Engineer: An arginine stands on one of the target's strands, near a patch of leucine, valine and phenylalanine. The target is a MoaD/ThiS family protein from the Terrabacteria group, and we have an 89-residue minibinder against it.

Target: MTSIELRLPSMLASAAGGSTRIRVTGETARQALDDAFARHPLLRTHLLDEEGHVREHVHLFLNEDDIRERLAAELHEGDQLVVLQQMSGGRS

Starting binder: GKKLRGEVWAIDPETDEEVNLGFRYDPDTKEVKIWVEDGEEINEDDVFELYIVFIDENGKRRVVKVSKVRLKDAPKEIREAVEEFLKEQ

A model of the two together, with the target as the first chain:
Amino acid sequence: MTSIELRLPSMLASAAGGSTRIRVTGETARQALDDAFARHPLLRTHLLDEEGHVREHVHLFLNEDDIRERLAAELHEGDQLVVLQQMSGGRS
Amino acid sequence: GKKLRGEVWAIDPETDEEVNLGFRYDPDTKEVKIWVEDGEEINEDDVFELYIVFIDENGKRRVVKVSKVRLKDAPKEIREAVEEFLKEQ
Repeated sequence: MTSIELRLPSMLASAAGGSTRIRVTGETARQALDDAFARHPLLRTHLLDEEGHVREHVHLFLNEDDIRERLAAELHEGDQLVVLQQMSGGRS
Repeated sequence: GKKLRGEVWAIDPETDEEVNLGFRYDPDTKEVKIWVEDGEEINEDDVFELYIVFIDENGKRRVVKVSKVRLKDAPKEIREAVEEFLKEQ
């Protein structure tokens, strides 16, 4: 089990208890996300669709690696999960 | 030539506030243009952590993180990231 930081967009802070940085624990990115969702269920709705895939306008990085298709990626000490969310009104 | 489009997330490292920027890279002129959403005001001298995100012609997403970058230097960092990717092709 590895404890790492999950960094969230500021607009999701209210869904995460008012913080943009929370500690999450898991052996993989999926497990760490599930740890976050267990404590903050609304985050799951914002980040994953009903089939459990990362939503189209959500970016998920483990450090600098895009892992939206690799949630089984292993976690290591010092890693950071970063969530970015495209805001409405941007150009596509 | 085809212009490459992408996004940049500029995150204030002290507050975690973020600004989403669009960018366009012109391979013929090497020019990068950036823009912000309406209502966003950013000081070009402010320092950010940048996540430069773009998708190639095959749909592969590329990301480059650059720390401690002034906004006015973002076009240069974007150009370098895009050109490094193009060399790998």

How do they meet?

Analyst: That arginine, the target's Arg7, forms salt bridges with the binder's Asp16 and Glu49. The binder's Trp9, Tyr51 and Val63 cover the nonpolar patch of Leu84, Val82 and Phe61. All structures and outcomes here are computed from models, and none is measured.

Engineer: Take I11W. The binder's Ile11 just grazes target Arg7 and Leu84. Does the design attach better?

Analyst: No, it is predicted to attach about as before. Tryptophan rests against the target's Arg7, Leu8, Pro9 and Leu84, but the extra coverage brings no evident benefit.

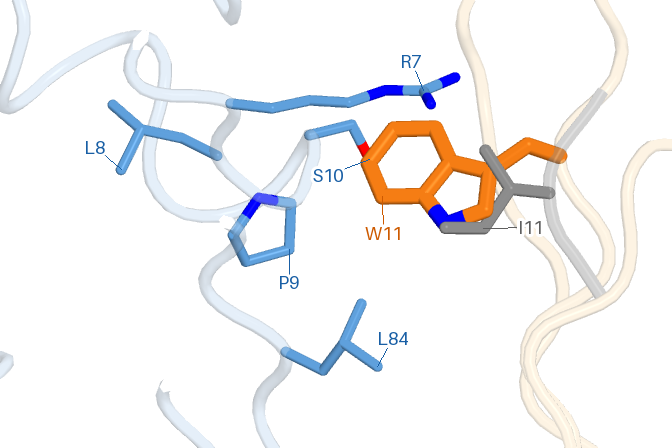
I11W beside target Arg7, Pro9 and Leu84, with the old side chain gray, the new one orange and target residues blue. The close-ups each come from a single predicted structure, whose polar contacts are dashed; some don't hold up in repeat predictions, and the text doesn't count them.

Engineer: What about D16I with V53L? Asp16 forms salt bridges with target Arg7 and Arg21 and hydrogen-bonds to Thr20, while Val53 skims His59 and Phe61. Would the binder lose grip?

Analyst: Yes, its predicted grip loosens, and the model cannot place it reliably. Removing a negative charge between two arginines is a plausible cause, though V53L may contribute.

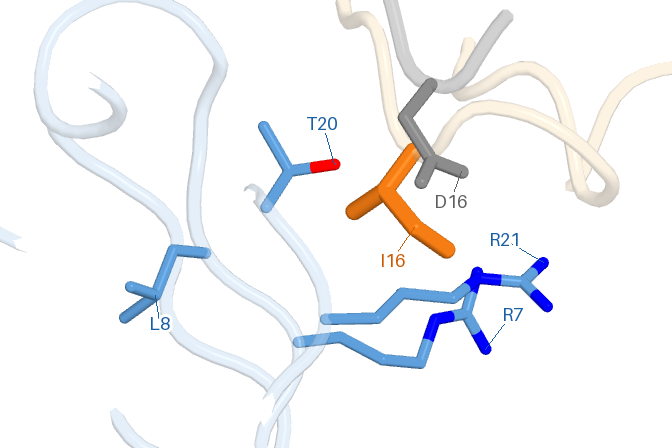
D16I with target Arg7, Thr20 and Arg21.

Engineer: The binder's Trp35 hardly reaches target Arg91. What would W35L do to binding strength?

Analyst: Probably nothing, by the prediction. Leucine finds no lasting partner, while binder Val53 settles against target Phe61. The large ring apparently contributes little.

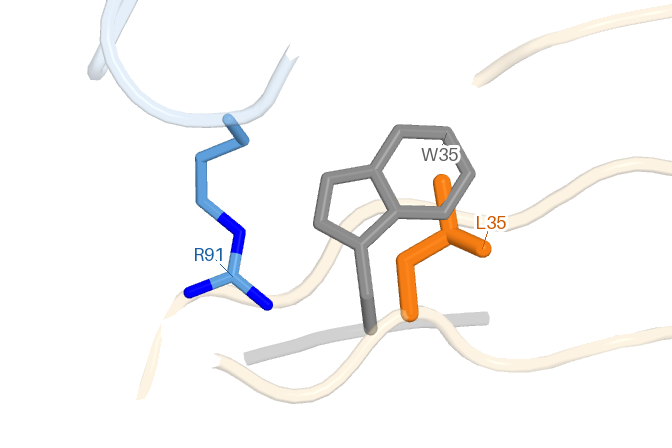
W35L near target Arg91.

Engineer: Neither Arg5 nor Asp12 of the binder keeps a steady contact. Does R5K with D12Y make a better binder than the best design so far?

Analyst: No, they are predicted to be on par. Lys5 lies against target Arg91, Tyr12 brushes Arg7, and binder Glu7 gains a hydrogen bond to target His59, with no net effect.

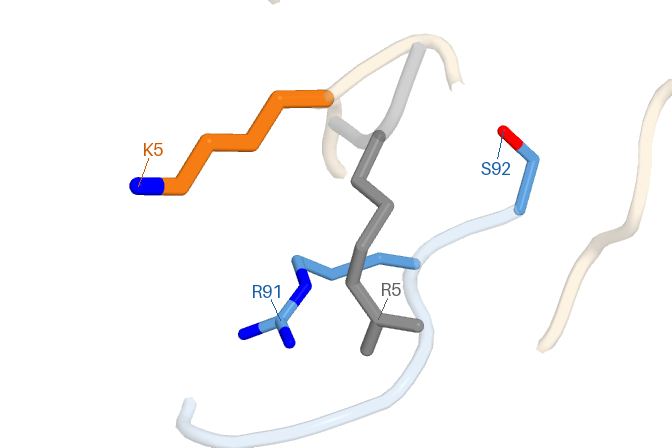
R5K with target Arg91 and Ser92.

Engineer: Consider E18L with W35G. Glu18 rests on target Pro9 and Ser10, hydrogen-bonding to the serine's side chain and backbone, and Trp35 grazes Arg91. Which way does binding move?

Analyst: Neither way, in the model. Leu18 sits on target Pro9 and Leu84, and Gly35 has no stable contact. Nonpolar packing may compensate for the lost hydrogen bonds.

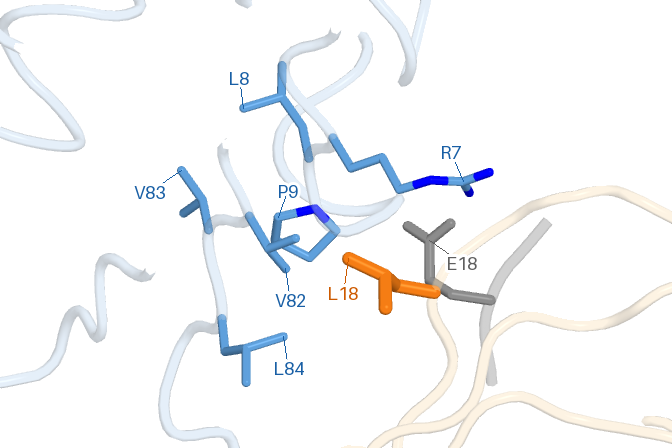
E18L near target Pro9 and Leu84, with the old binder laid onto the new pose.

Engineer: Does I11F improve binding, or is it a liability? It replaces the isoleucine that lightly touches target Arg7 and Leu84.

Analyst: It is predicted to be neutral. Phenylalanine leans on target Leu84, and binder Glu7, Tyr51 and Val53 pick up contacts with His59, Arg7 and Phe61 respectively. As with tryptophan, added bulk seems to buy nothing here.

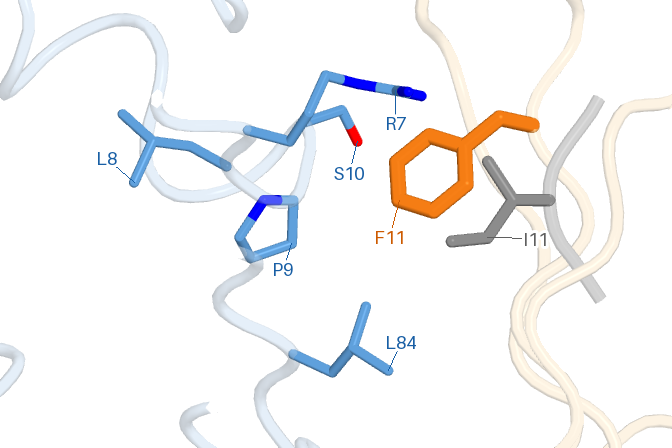
I11F with target Arg7, Pro9 and Leu84.

Engineer: E49D shortens the glutamate that forms a salt bridge with target Arg7. Does the binder attach better?

Analyst: No, modelled attachment is much the same. Aspartate scarcely reaches the arginine, which suggests that this particular bridge is dispensable.

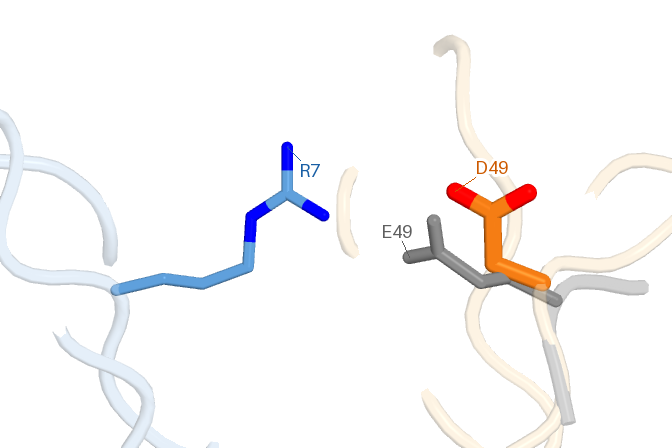
E49D beside target Arg7.

Engineer: Now D16Q with Y51L. Asp16 engages target Arg7, Thr20 and Arg21, and Tyr51 covers Val82 and Leu84. Would the grip loosen?

Analyst: Yes, the predicted grip is far looser, with no dependable arrangement of the complex. Glutamine lacks the charge for salt bridges, and leucine offers less surface than tyrosine. Either loss could be responsible, or both.

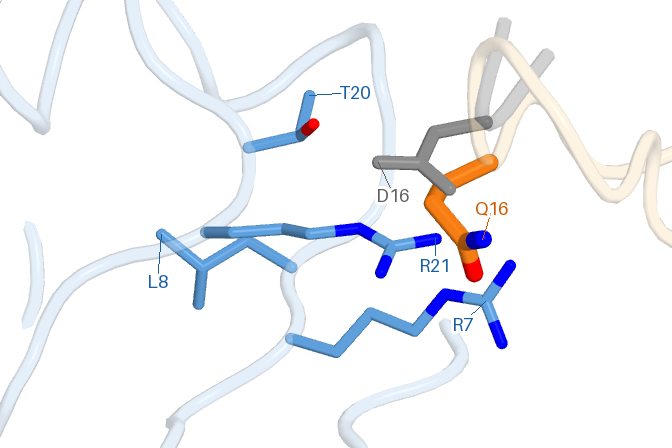
D16Q near target Arg7, Thr20 and Arg21, with the variant laid onto the earlier design's pose.

Engineer: What do you expect from E18D with K65E? Glu18 contacts target Pro9 and Ser10, and Lys65 lies against Glu64.

Analyst: They probably weaken binding greatly, and the computed placement is unreliable. Glu65 would put a negative charge beside target Glu64, and the shorter Asp18 may fall short of Ser10. Their effects cannot be separated.

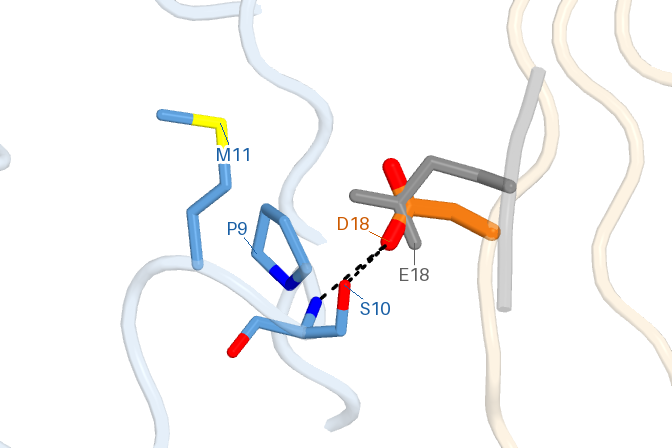
E18D with target Pro9, Ser10 and Met11.

Engineer: W35Y puts a smaller ring where tryptophan skims target Arg91. Is that a better binder than the best design so far?

Analyst: No, the prediction has them level. Tyrosine makes no persistent contact, consistent with a position at the fringe of the interface.

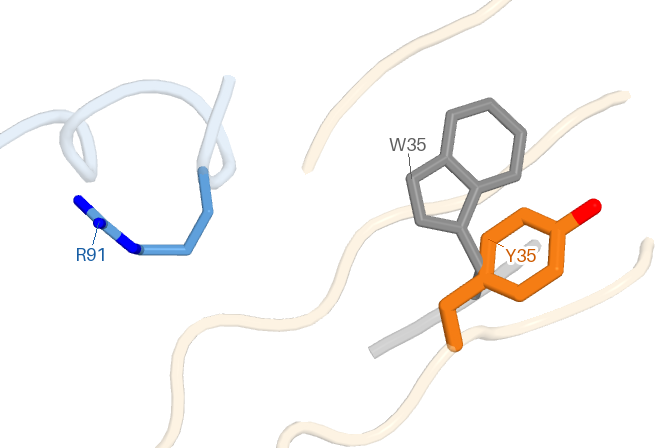
W35Y near target Arg91.

Engineer: The binder's Glu37 only brushes target Ser88. In which direction does E37R shift binding?

Analyst: No shift is predicted. Arginine grazes target Gln86, and binder Trp9 loses its packing on that residue. Charge at position 37 appears to matter little.

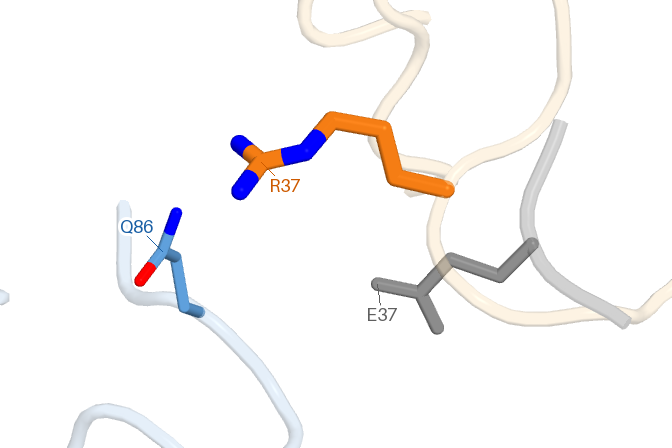
E37R near target Gln86, with the old binder laid onto the new pose.

Engineer: W35E swaps the ring that just reaches target Arg91 for an acid. Is it a help or a liability?

Analyst: Neither, according to the model. Despite the opposite charges, glutamate forms no lasting pair with the arginine, perhaps because that end of the target is mobile.

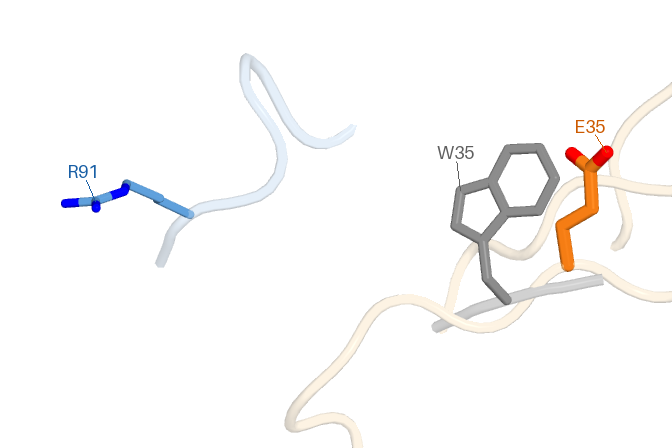
W35E near target Arg91.

Engineer: Take R5Q with V63R. Arg5 has no regular partner, and Val63 sits on target Phe61 and Glu64. Does the design attach better?

Analyst: No, it is predicted to attach less well, and its position on the target is uncertain. A long, charged side chain may fit poorly against Phe61, even with Glu64 nearby, though R5Q cannot be excluded.

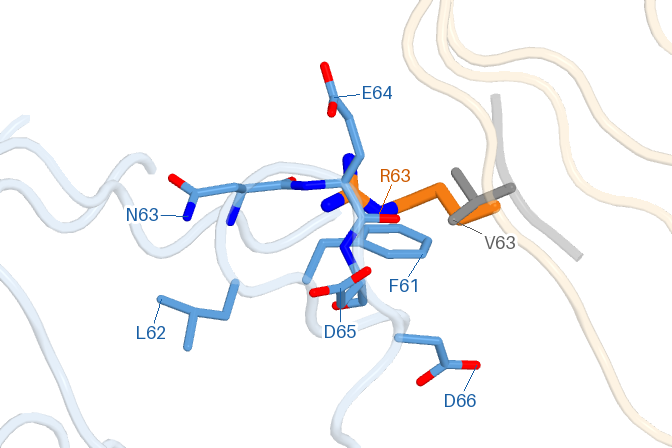
V63R near target Phe61 and Glu64, with the variant laid onto the earlier design's pose.

Engineer: Would E37I cost any grip, given the glutamate's faint contact with target Ser88?

Analyst: No, the computed grip stays the same. Ile37 and binder Asp38 both meet target Met87, and Val53 meets Phe61. The contacts don't explain why nothing is gained.

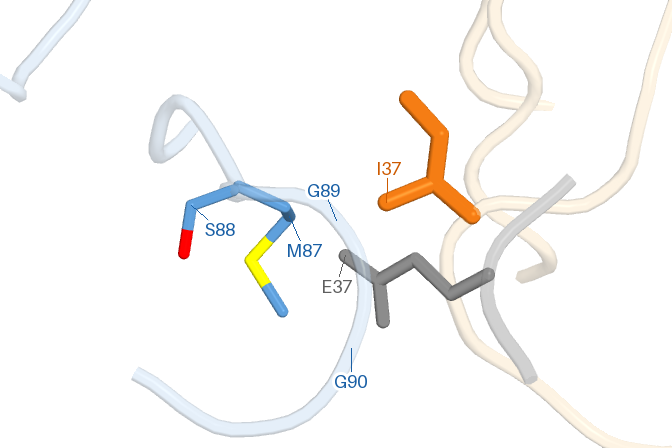
E37I with target Met87, Ser88, Gly89 and Gly90.

Engineer: What would E49T with K65L do to binding strength? Glu49 pairs with target Arg7, and Lys65 rests on Glu64.

Analyst: Probably nothing, the model suggests. Thr49 loses steady contact, while Leu65 still rests on target Glu64. Binder Glu18 now forms a salt bridge with Arg7, and Asp16 gains a backbone hydrogen bond to Arg7 while losing its bond to Thr20. These neighbours may be covering for Glu49.

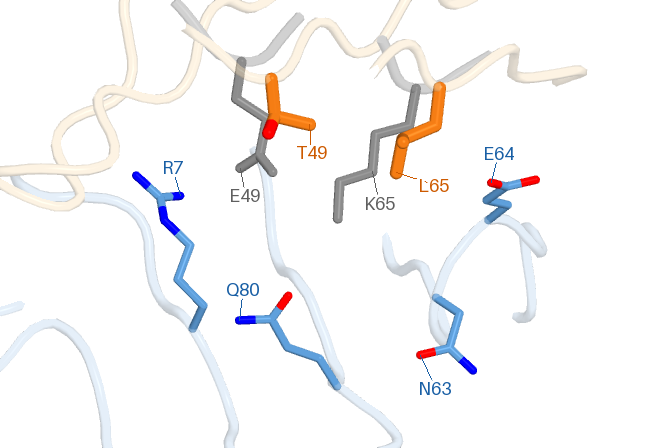
K65L and E49T with target Arg7, Glu64 and Gln80.

Engineer: Consider E7N with V63L. The binder's Glu7 hydrogen-bonds to target Gln86, and Val63 contacts Phe61 and Glu64. Is this a better binder than the best design so far?

Analyst: Yes, it is predicted to be the better binder, so both changes carry forward. Asn7 keeps the hydrogen bond and also packs against target Gln86. Leu63 keeps valine's partners and adds a backbone-to-backbone hydrogen bond with Glu64. Elsewhere, binder Val53 meets target Phe61 and Arg61 gains a backbone bond to Asp66, though Glu18 drops one bond to Ser10. A snugger fit along this edge may explain the gain, but neither change can take sole credit.

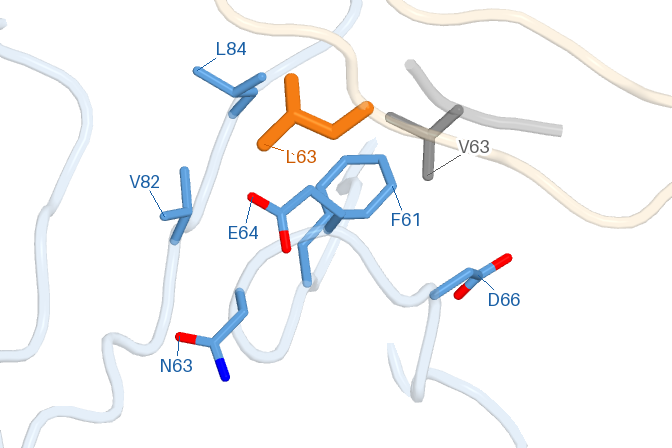
V63L with target Phe61, Glu64, Val82 and Leu84.

Engineer: On that design, take D16G with R61D. Asp16 contacts target Arg7, Thr20 and Arg21. Binder Arg61 lies against target His59, Phe61, Asp66 and the like-charged Arg68, with its backbone bond to Asp66. Which way does binding go?

Analyst: Downward, as predicted binding deteriorates. Gly16 offers only a backbone hydrogen bond to target Arg7. Asp61 hydrogen-bonds to His59 and still touches Phe61, but sits against the negative Asp66. Lost salt bridges and this new repulsion could both contribute.

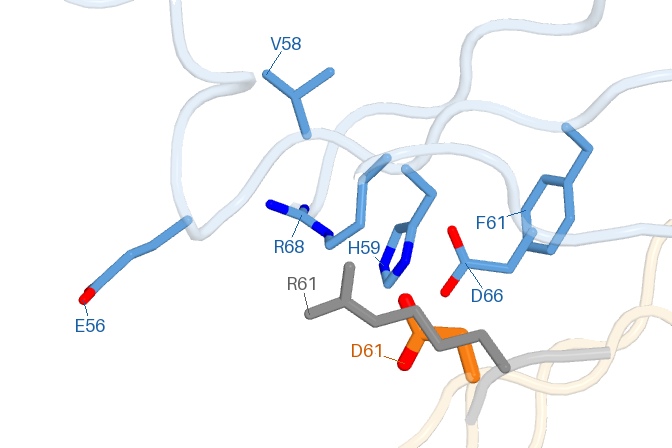
R61D with target His59, Phe61, Asp66 and Arg68.

Engineer: The binder's Asn20 just brushes target Met87. Does N20Q improve binding, or is it a liability?

Analyst: It improves predicted binding by a large margin and carries forward. Glutamine hydrogen-bonds to the backbone of target Met87, probably because an extra methylene brings its amide within reach. Binder Glu49 also gains a salt bridge with target Arg21, while Arg61 stops packing on Arg68.

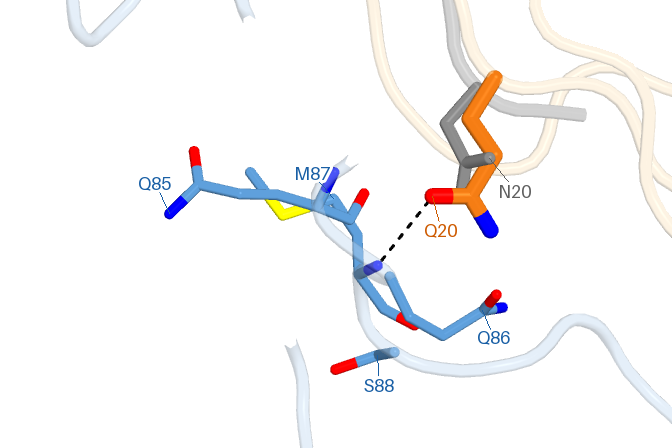
N20Q with target Gln85, Gln86, Met87 and Ser88.

Engineer: Q20K replaces that glutamine, with its bond to the target's Met87 backbone. Does the design attach better?

Analyst: No, it is predicted to attach less well. Lysine only skims target Gln85, Gln86 and Met87, and the hydrogen bond is gone. Length alone seems insufficient without a well-placed amide.

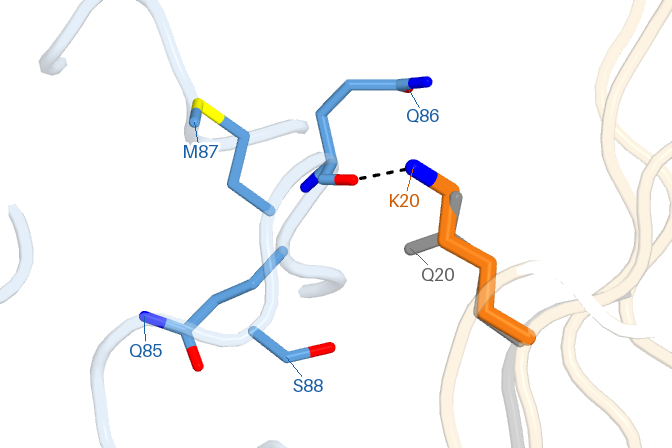
Q20K with target Gln85, Gln86, Met87 and Ser88.

Engineer: Which design comes out best overall?

Analyst: The one carrying E7N, V63L and N20Q. It is predicted to bind far better than the starting design, and its interface is modelled with confidence.

Final binder: GKKLRGNVWAIDPETDEEVQLGFRYDPDTKEVKIWVEDGEEINEDDVFELYIVFIDENGKRRLVKVSKVRLKDAPKEIREAVEEFLKEQ

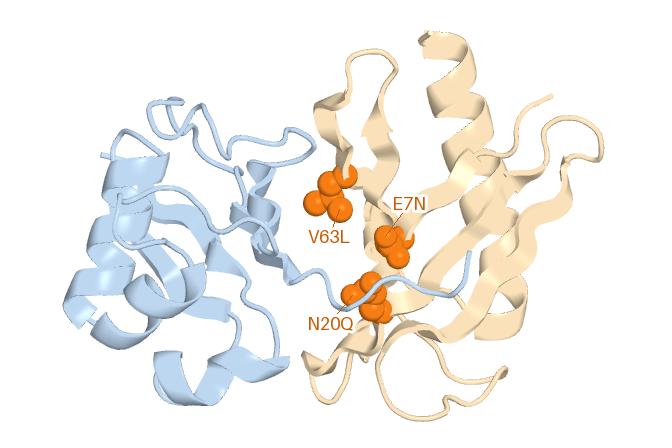
The final complex, with the target pale blue, the binder pale orange and side chains that differ from the start as orange spheres.

Engineer: So what does this target want from a binder?

Analyst: The predictions favor glutamine at binder position 20, reaching the target's Met87 backbone, over asparagine or lysine. That is the one gain traced to a single change. They also favor Asn7 against target Gln86 together with Leu63 on Phe61, Glu64 and Val82. The binder's Trp9 and Tyr51 supply aromatic cover around target Leu84, although neither is changed on its own.

At position 16 they favor an aspartate between target Arg7 and Arg21. Every design lacking it fares worse, though each carries a second change. With the same caveat, they argue against acids at binder positions 61 and 65, which face target Asp66 and Glu64, and against arginine at 63, leucine at 51 and aspartate at 18. Positions 11, 35, 37 and 49 tolerate the replacements tried without gaining from them. Extra bulk at the margins earns little in these models, which favor matched charges, nonpolar cover around Phe61 and Leu84, and an amide long enough to reach the target's backbone.